Substitutions in a minibinder against a Desulfosarcina ovata nucleotidyltransferase domain-containing protein

Target sequence: MSHLDQNSRNEPFDISVWQRTNEKKRQEREWQRLKVYDRTWEAIDRLKERYPFDAVYFFGSLTKPYKFFGSSDIDIGIEGLNKYLHYRFISDLTGLLKREIDVVRLEDCPFAGTIRKWGVQWKRRK

Starting binder, 63 residues: MDEEIERLAQRVRQRARRYYDSDDPEALDDIRDAYLTLEMYQQGKVSRPFAVEILERLLDALA

Here is the predicted structure of the unmutated complex.
């Protein structure tokens, strides 16, 4: 906010104004990423009571500064959830987030090791 | 501002000085993201436990 230029000049096209506008848009997208990420974290916390799992990992662009764009999917790996609850969990999570999500069972995922190593594990907040 | 968030903010500022002359775009993005997270927390736009987790993770990445 404080670094957004409120003192724009009344001049013809100026490459520096265009550069500042592009940085503002980049920051606005990042602001949205952090909001979505926080809401996703909260949604998992709420669902933990109904959907006991051993682990949840966030991965993909949601977890990477400045890499989450427009309609990017939310990527989640889940481990230890009863397989008969999987689609109900997805349905409830989608209802809370109102956004495209991709939930993979780590038990069935050929890249589970990568997700465990490089993903961000959800932790219950105090 | 609570004490844990203030401690983390001080660590971010201290770590940012290490990268003052850096040309590492990923480190600079991590620093900018940490400052944005702090700003959003102060504005009430993200929760405290989320802000703590994100700041700790960003500091670890910048170690």
């Amino acid at each position: 906010m404080s670094h957004l230029d409120q003192n724009s000049r009344n001049e013809p096209f100026d490459i520096s104004v265009w550069q500042r506008t592009n940085e503002k848009k980049r920051q606005e997208r990042e602001w949205q990423r952090l909001k979505v990420y926080d809401r996703t974290w909260e949604a998992i916390d709420r669902l933990k009571e109904r959907y006991p799992f051993d682990a949840v990992y966030f991965f993909g662009s949601l977890t990477k500064p400045y890499k989450f764009f427009g309609s990017s999917d939310i990527d989640i790996g889940i481990e230890g959830l009863n397989k008969y609850l999987h689609y109900r969990f997805i349905s409830d999570l989608t209802g809370l987030l109102k956004r495209e999500i991709d939930v993979v069972r780590l038990e069935d995922c050929p890249f589970a090791g990568t997700i465990r190593k490089w993903g961000v594990q959800w932790k219950r907040r105090k | 501002m609570d004490e844990e968030i203030e401690r983390l903010a001080q660590r971010v500022r201290q770590r940012a000085r290490r990268y003052y002359d850096s040309d590492d775009p990923e480190a600079l993005d991590d620093i900018r993201d940490a400052y944005l997270t702090l700003e959003m927390y102060q504005q009430g736009k993200v929760s405290r436990p989320f802000a703590v987790e994100i700041l700790e993770r960003l500091l670890d990445a910048l170690a």

The site lay mostly along one target helix, where Trp31, Leu34, Tyr37 and Trp41 offered nonpolar surface among the charges of Arg26, Glu30, Arg33 and Asp38. A target loop added Pro65 and Tyr66. The binder met this surface with its second and third helices and the loop between them. All structures here were computed, and the binding outcomes were predicted from them, not measured.

The first design changed binder Arg32 to Ala, and the predicted effect on binding was strongly unfavorable. On the second helix, Arg32 had rested against target Tyr66, close to the like charge of target Arg26. The variant could not be placed reliably, so its contacts offered no explanation. The starting binder remained the incumbent.

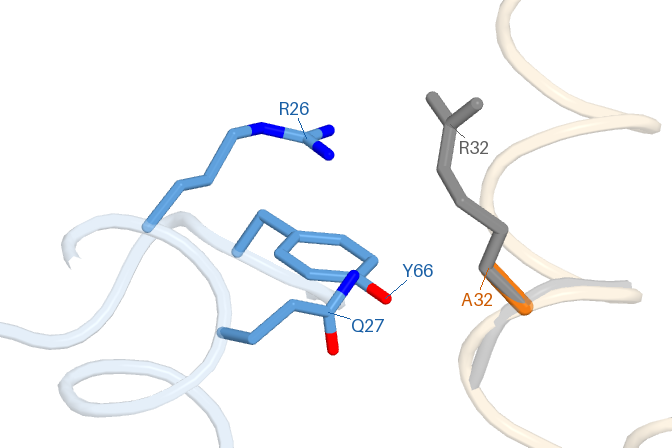
Binder Arg32 to Ala, with the old side chain gray, the new one orange, and target Arg26, Gln27 and Tyr66 blue. Only one of the repeated predictions is pictured each time, with dashes for its possible hydrogen bonds; only those that persist from model to model count as bonds in the text.

Introducing Asp33 to Thr and Ile54 to Glu into the binder greatly raised its predicted affinity. Asp33 had formed a salt bridge with target Arg33 but sat near the negative target Glu30, to which neutral Thr33 instead hydrogen-bonded. On the third helix, Glu54 traded isoleucine's contact with target Tyr37 for a salt bridge to target Arg33 and contact with target Leu34. The pair plausibly relieved repulsion while keeping a partner for that arginine, though neither substitution was tested alone. Both were carried forward.

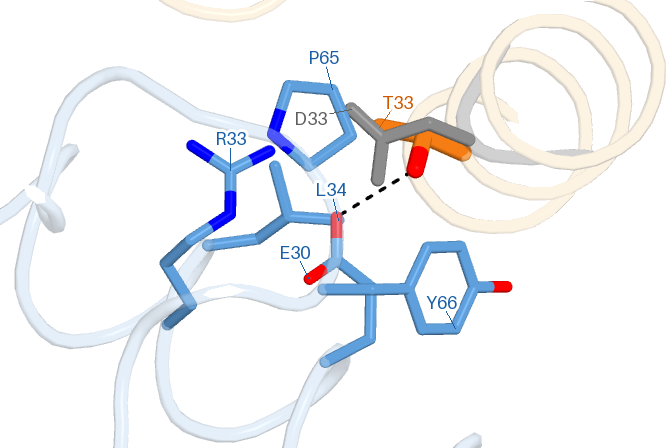
Binder Asp33 to Thr beside target Glu30, Arg33, Leu34 and Pro65.

With binder Thr33 changed to Tyr, the complex was expected to be far less stable. Threonine had fitted against target Leu34 and Pro65 while bonding to Glu30. No dependable binding mode emerged for the variant, perhaps because the ring needed too much room. Thr33 stayed.

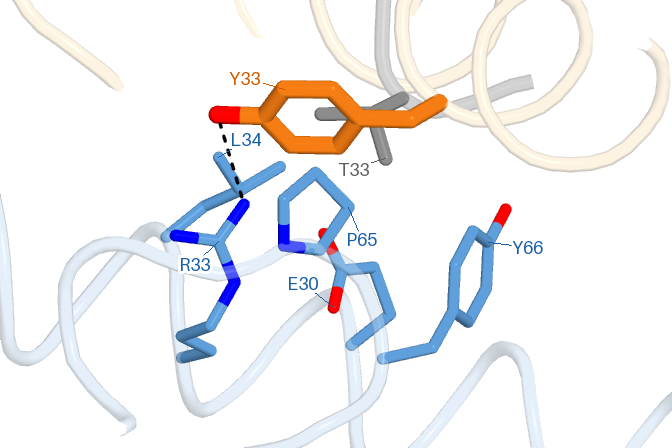
Binder Thr33 to Tyr beside target Glu30, Leu34 and Pro65.

Changing binder Glu4 to Asn and Asp29 to His sharply lowered predicted affinity. Glu4, on the first helix, had no lasting target contact, whereas Asp29, on the second, paired with target Arg26 and touched Tyr66. That made position 29 the likelier cause, although the variant's placement was uncertain. Neither substitution was kept.

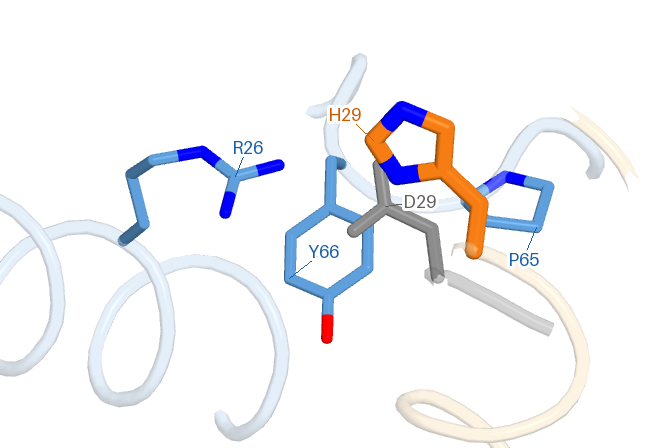
Binder Asp29 to His near target Arg26, Pro65 and Tyr66.

The design changing binder Thr33 to Gln fell far below the incumbent in predicted binding and was dropped. Glutamine can hydrogen-bond too, yet it gave no convincing complex. Together with the tyrosine result, this suggested that the space by target Glu30 and Pro65 suited a short side chain.

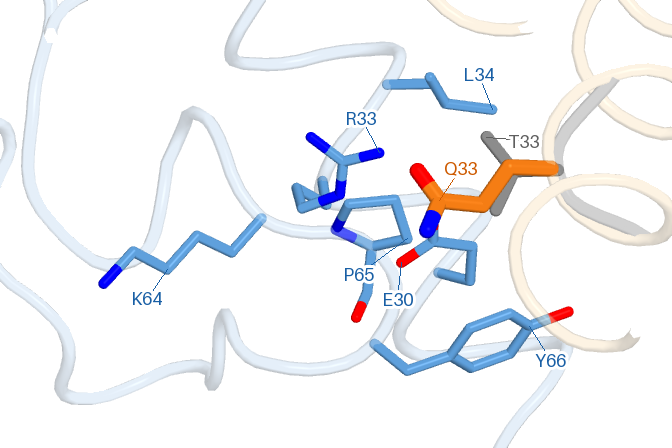
Binder Thr33 to Gln, overlaid on the earlier pose, with target Glu30, Arg33, Leu34 and Pro65.

Swapped into the incumbent, Phe50 to Gly and Glu56 to Phe severely impaired modelled binding. Both lay on the third helix, where Phe50 had nestled against target Leu34, Tyr37 and Asp38 and Glu56 had no consistent partner. Glycine removes that packing and tends to weaken helices, a likely but unisolated cause. The variant had no trustworthy pose and was discarded.

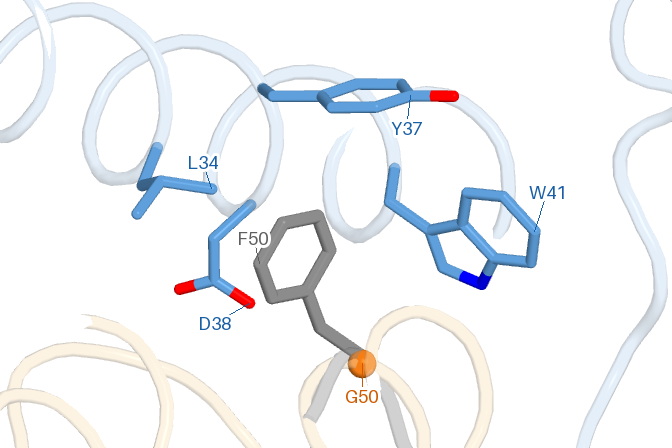
Binder Phe50 to Gly, overlaid on the earlier pose, with target Leu34, Tyr37, Asp38 and Trp41.

For binder Asp29 to Glu with Ser47 to Pro, the computed effect on binding was very unfavorable. Loop residue Ser47 had hydrogen-bonded to target Asp38 through both backbone and side chain, and proline has neither an amide hydrogen nor a hydroxyl. Glutamate preserved the charge facing target Arg26 but lengthened its reach. With no reliable complex, either could have been responsible, and both were left behind.

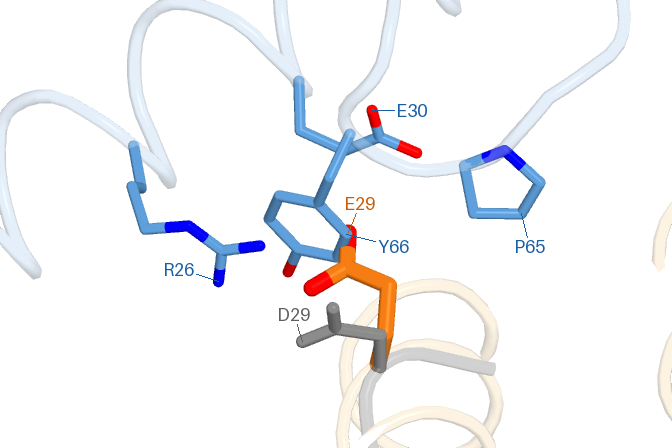
Binder Asp29 to Glu, overlaid on the earlier pose, with target Arg26, Glu30 and Tyr66.

Introducing Glu4 to Lys and Asp29 to Thr into the binder lowered its predicted affinity. Position 4 still made no steady contact. Thr29 stayed against target Tyr66 but lost the salt bridge to target Arg26, and a new bridge from binder Arg32 to target Glu23 apparently did not compensate. The incumbent stood.

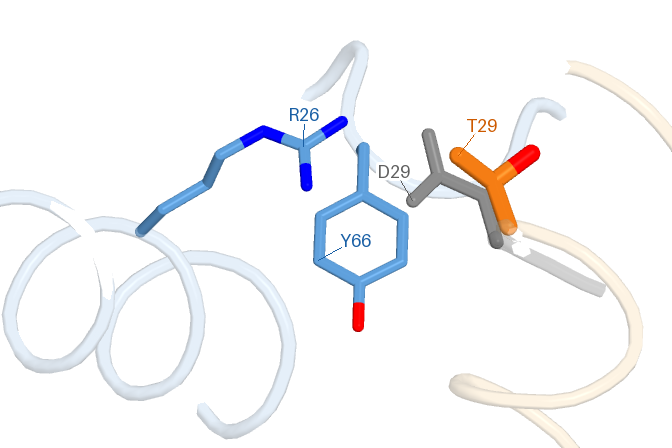
Binder Asp29 to Thr near target Arg26 and Tyr66.

Once the binder acquired Leu36 to Phe and Glu39 to Arg, the complex was predicted to be much less stable. On the second helix, Leu36 had sat among target Glu30, Trp31 and Leu34, while Glu39 only grazed Trp31. Crowding by the larger ring was plausible, but the charge reversal could not be excluded, and the model settled on no clear arrangement. The pair was dropped.

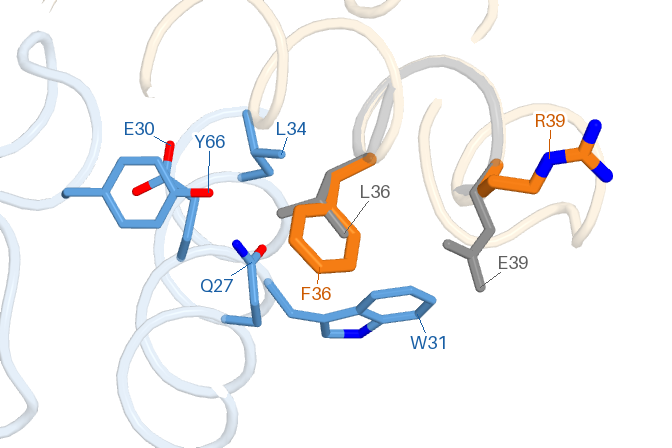
Binder Leu36 to Phe and Glu39 to Arg, overlaid on the earlier pose, with target Glu30, Trp31 and Leu34.

Changing binder Glu53 to Ala raised predicted affinity. This third-helix position touched target Trp41 before and after, and binder Phe50 now reached Trp41 too. Trimming a long, charged side chain probably let the two aromatic groups meet. Ala53 joined the incumbent.

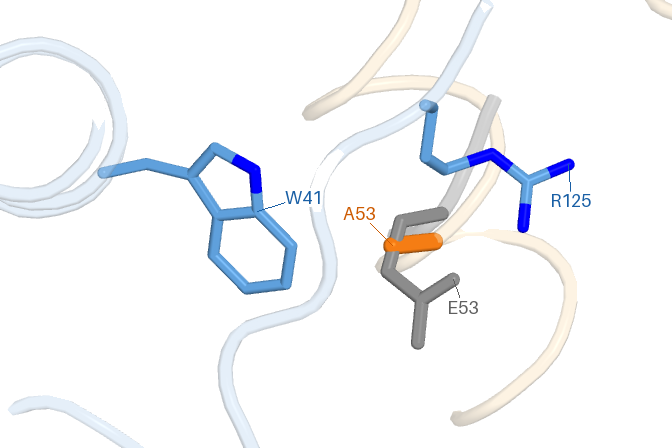
Binder Glu53 to Ala near target Trp41 and Arg125.

The design combining binder Asp29 to Tyr and Phe50 to Tyr greatly underperformed the incumbent in predicted binding. One substitution removed the charge paired with target Arg26; the other added a hydroxyl to a ring surrounded by target Leu34, Tyr37, Asp38 and Trp41. Either might have disrupted the fit, and no credible pose distinguished them. Neither was retained.

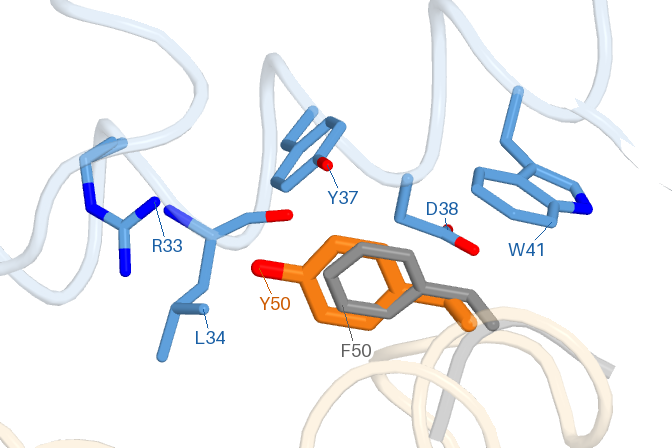
Binder Phe50 to Tyr, overlaid on the earlier pose, with target Leu34, Tyr37, Asp38 and Trp41.

Placed in the incumbent, Arg32 to Gly and Arg57 to His boosted modelled binding, and both were carried forward. The binder's arginines had lain near target Arg26 and Arg33, respectively. Gly32 only brushed target Tyr66, while His57, on the third helix, kept contact with target Val120 but lost a hydrogen bond to the backbone of target Thr63. Binder Thr33 gained a hydrogen bond to target Arg33 and lost contact with Leu34. Reduced repulsion may have helped, but it could not explain why alanine at 32 had fared so poorly in the starting binder, and glycine could not be credited separately.

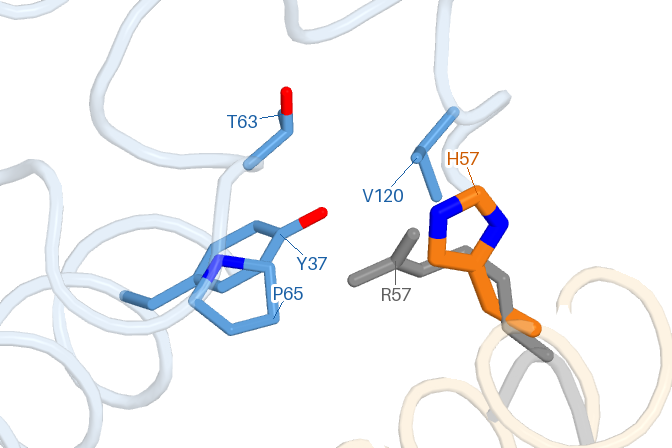
Binder Arg57 to His near target Tyr37, Thr63 and Val120.

For binder Ser47 to His with Glu54 to Tyr, the predicted effect on binding was roughly neutral. His47 preserved the hydrogen bonds to target Asp38 and also touched target Glu42. Tyr54 replaced the salt bridge to target Arg33 with a hydrogen bond and added contact with target Tyr37. Keeping the same polar partners seemed sufficient, but the incumbent was not displaced.

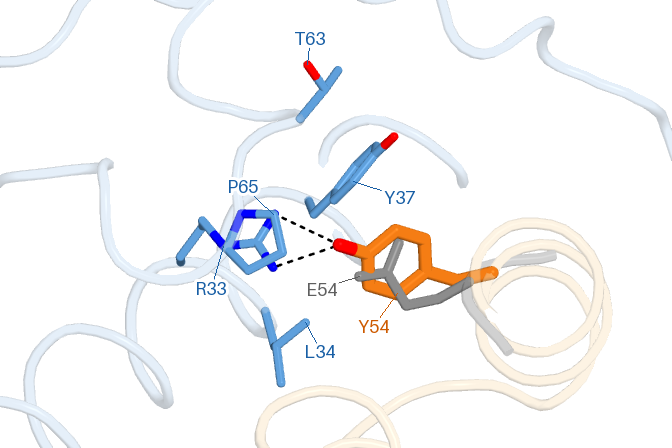
Binder Glu54 to Tyr near target Arg33, Leu34 and Tyr37.

Introducing Gly32 to Tyr into the binder left its expected affinity about the same. The ring reached target Phe13 and Trp18, while binder Thr33 regained target Leu34 and lost its bond to Arg33. The added aromatic contact brought no evident net benefit, and Gly32 stayed.

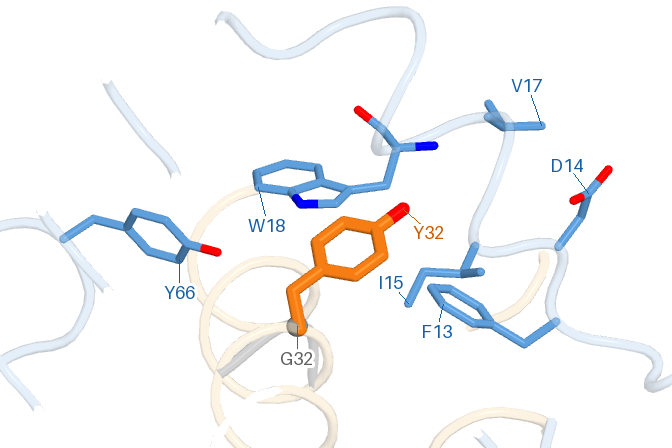
Binder Gly32 to Tyr, with the old binder overlaid on the new pose, near target Phe13, Trp18 and Tyr66.

With binder Val46 changed to Ile and Arg48 to Tyr, the modelled complex was about as stable as before. In the loop, Ile46 leaned on target Asp38 as valine had. On the third helix, Tyr48 merely skimmed target Lys126, whose backbone the arginine had hydrogen-bonded, suggesting that this bond mattered little. Neither substitution was adopted.

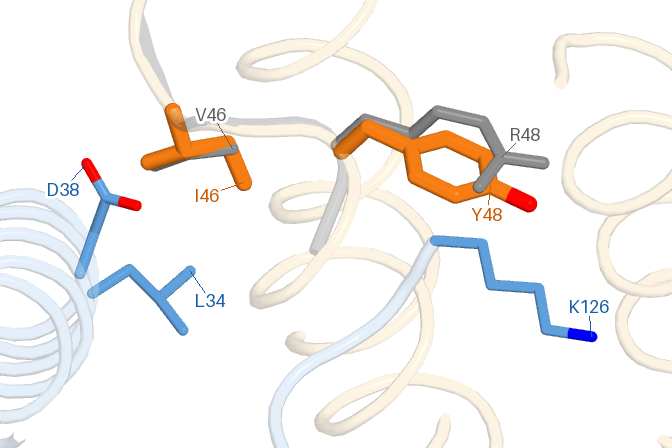
Binder Val46 to Ile and Arg48 to Tyr with target Leu34, Asp38 and Lys126.

Changing binder Asp29 to Asn kept predicted affinity essentially unchanged. Asn29 still lay against target Tyr66 and held target Arg26 by a hydrogen bond in place of the salt bridge. Aspartate's shape and ability to accept a hydrogen bond therefore seemed to matter more than its charge. Asp29 was retained.

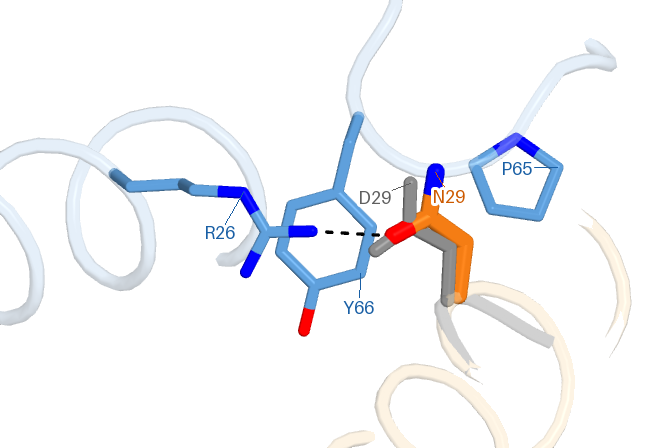
Binder Asp29 to Asn near target Arg26, Pro65 and Tyr66.

The best design overall carried Arg32 to Gly, Asp33 to Thr, Glu53 to Ala, Ile54 to Glu and Arg57 to His. It was predicted to bind far better than the start, with a confidently modelled interface.

Final sequence: MDEEIERLAQRVRQRARRYYDSDDPEALDDIGTAYLTLEMYQQGKVSRPFAVAELEHLLDALA

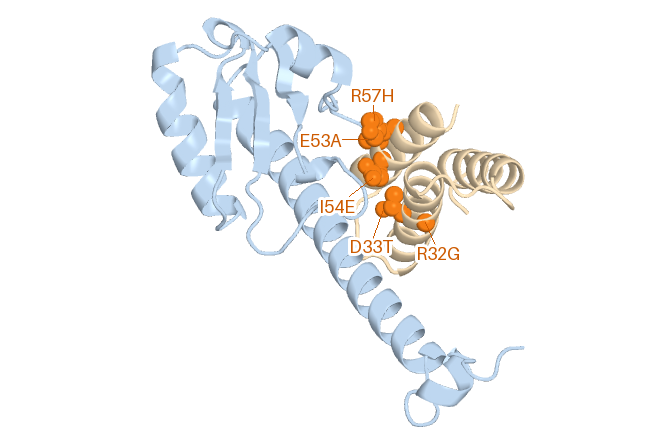
The whole final complex, with the target pale blue, the binder pale orange and side chains that differ from the start as orange spheres.

The predictions favored a nonpolar center, with binder Leu36 and Met40 against target Trp31 and Leu34, and binder Phe50 and a small Ala53 against target Trp41, although Met40 was never varied. Around it they favored polar partners for the target's charges: Asp or Asn at binder position 29 for Arg26, compact Thr at 33 for Glu30, hydrogen-bond donors at 47 for Asp38, and an acceptor at 54 for Arg33. They disfavored Tyr or Gln at 33 and, on the evidence of paired substitutions only, keeping arginines at both 32 and 57, proline at 47, a larger residue or threonine at 29, phenylalanine at 36, and glycine or tyrosine in place of Phe50.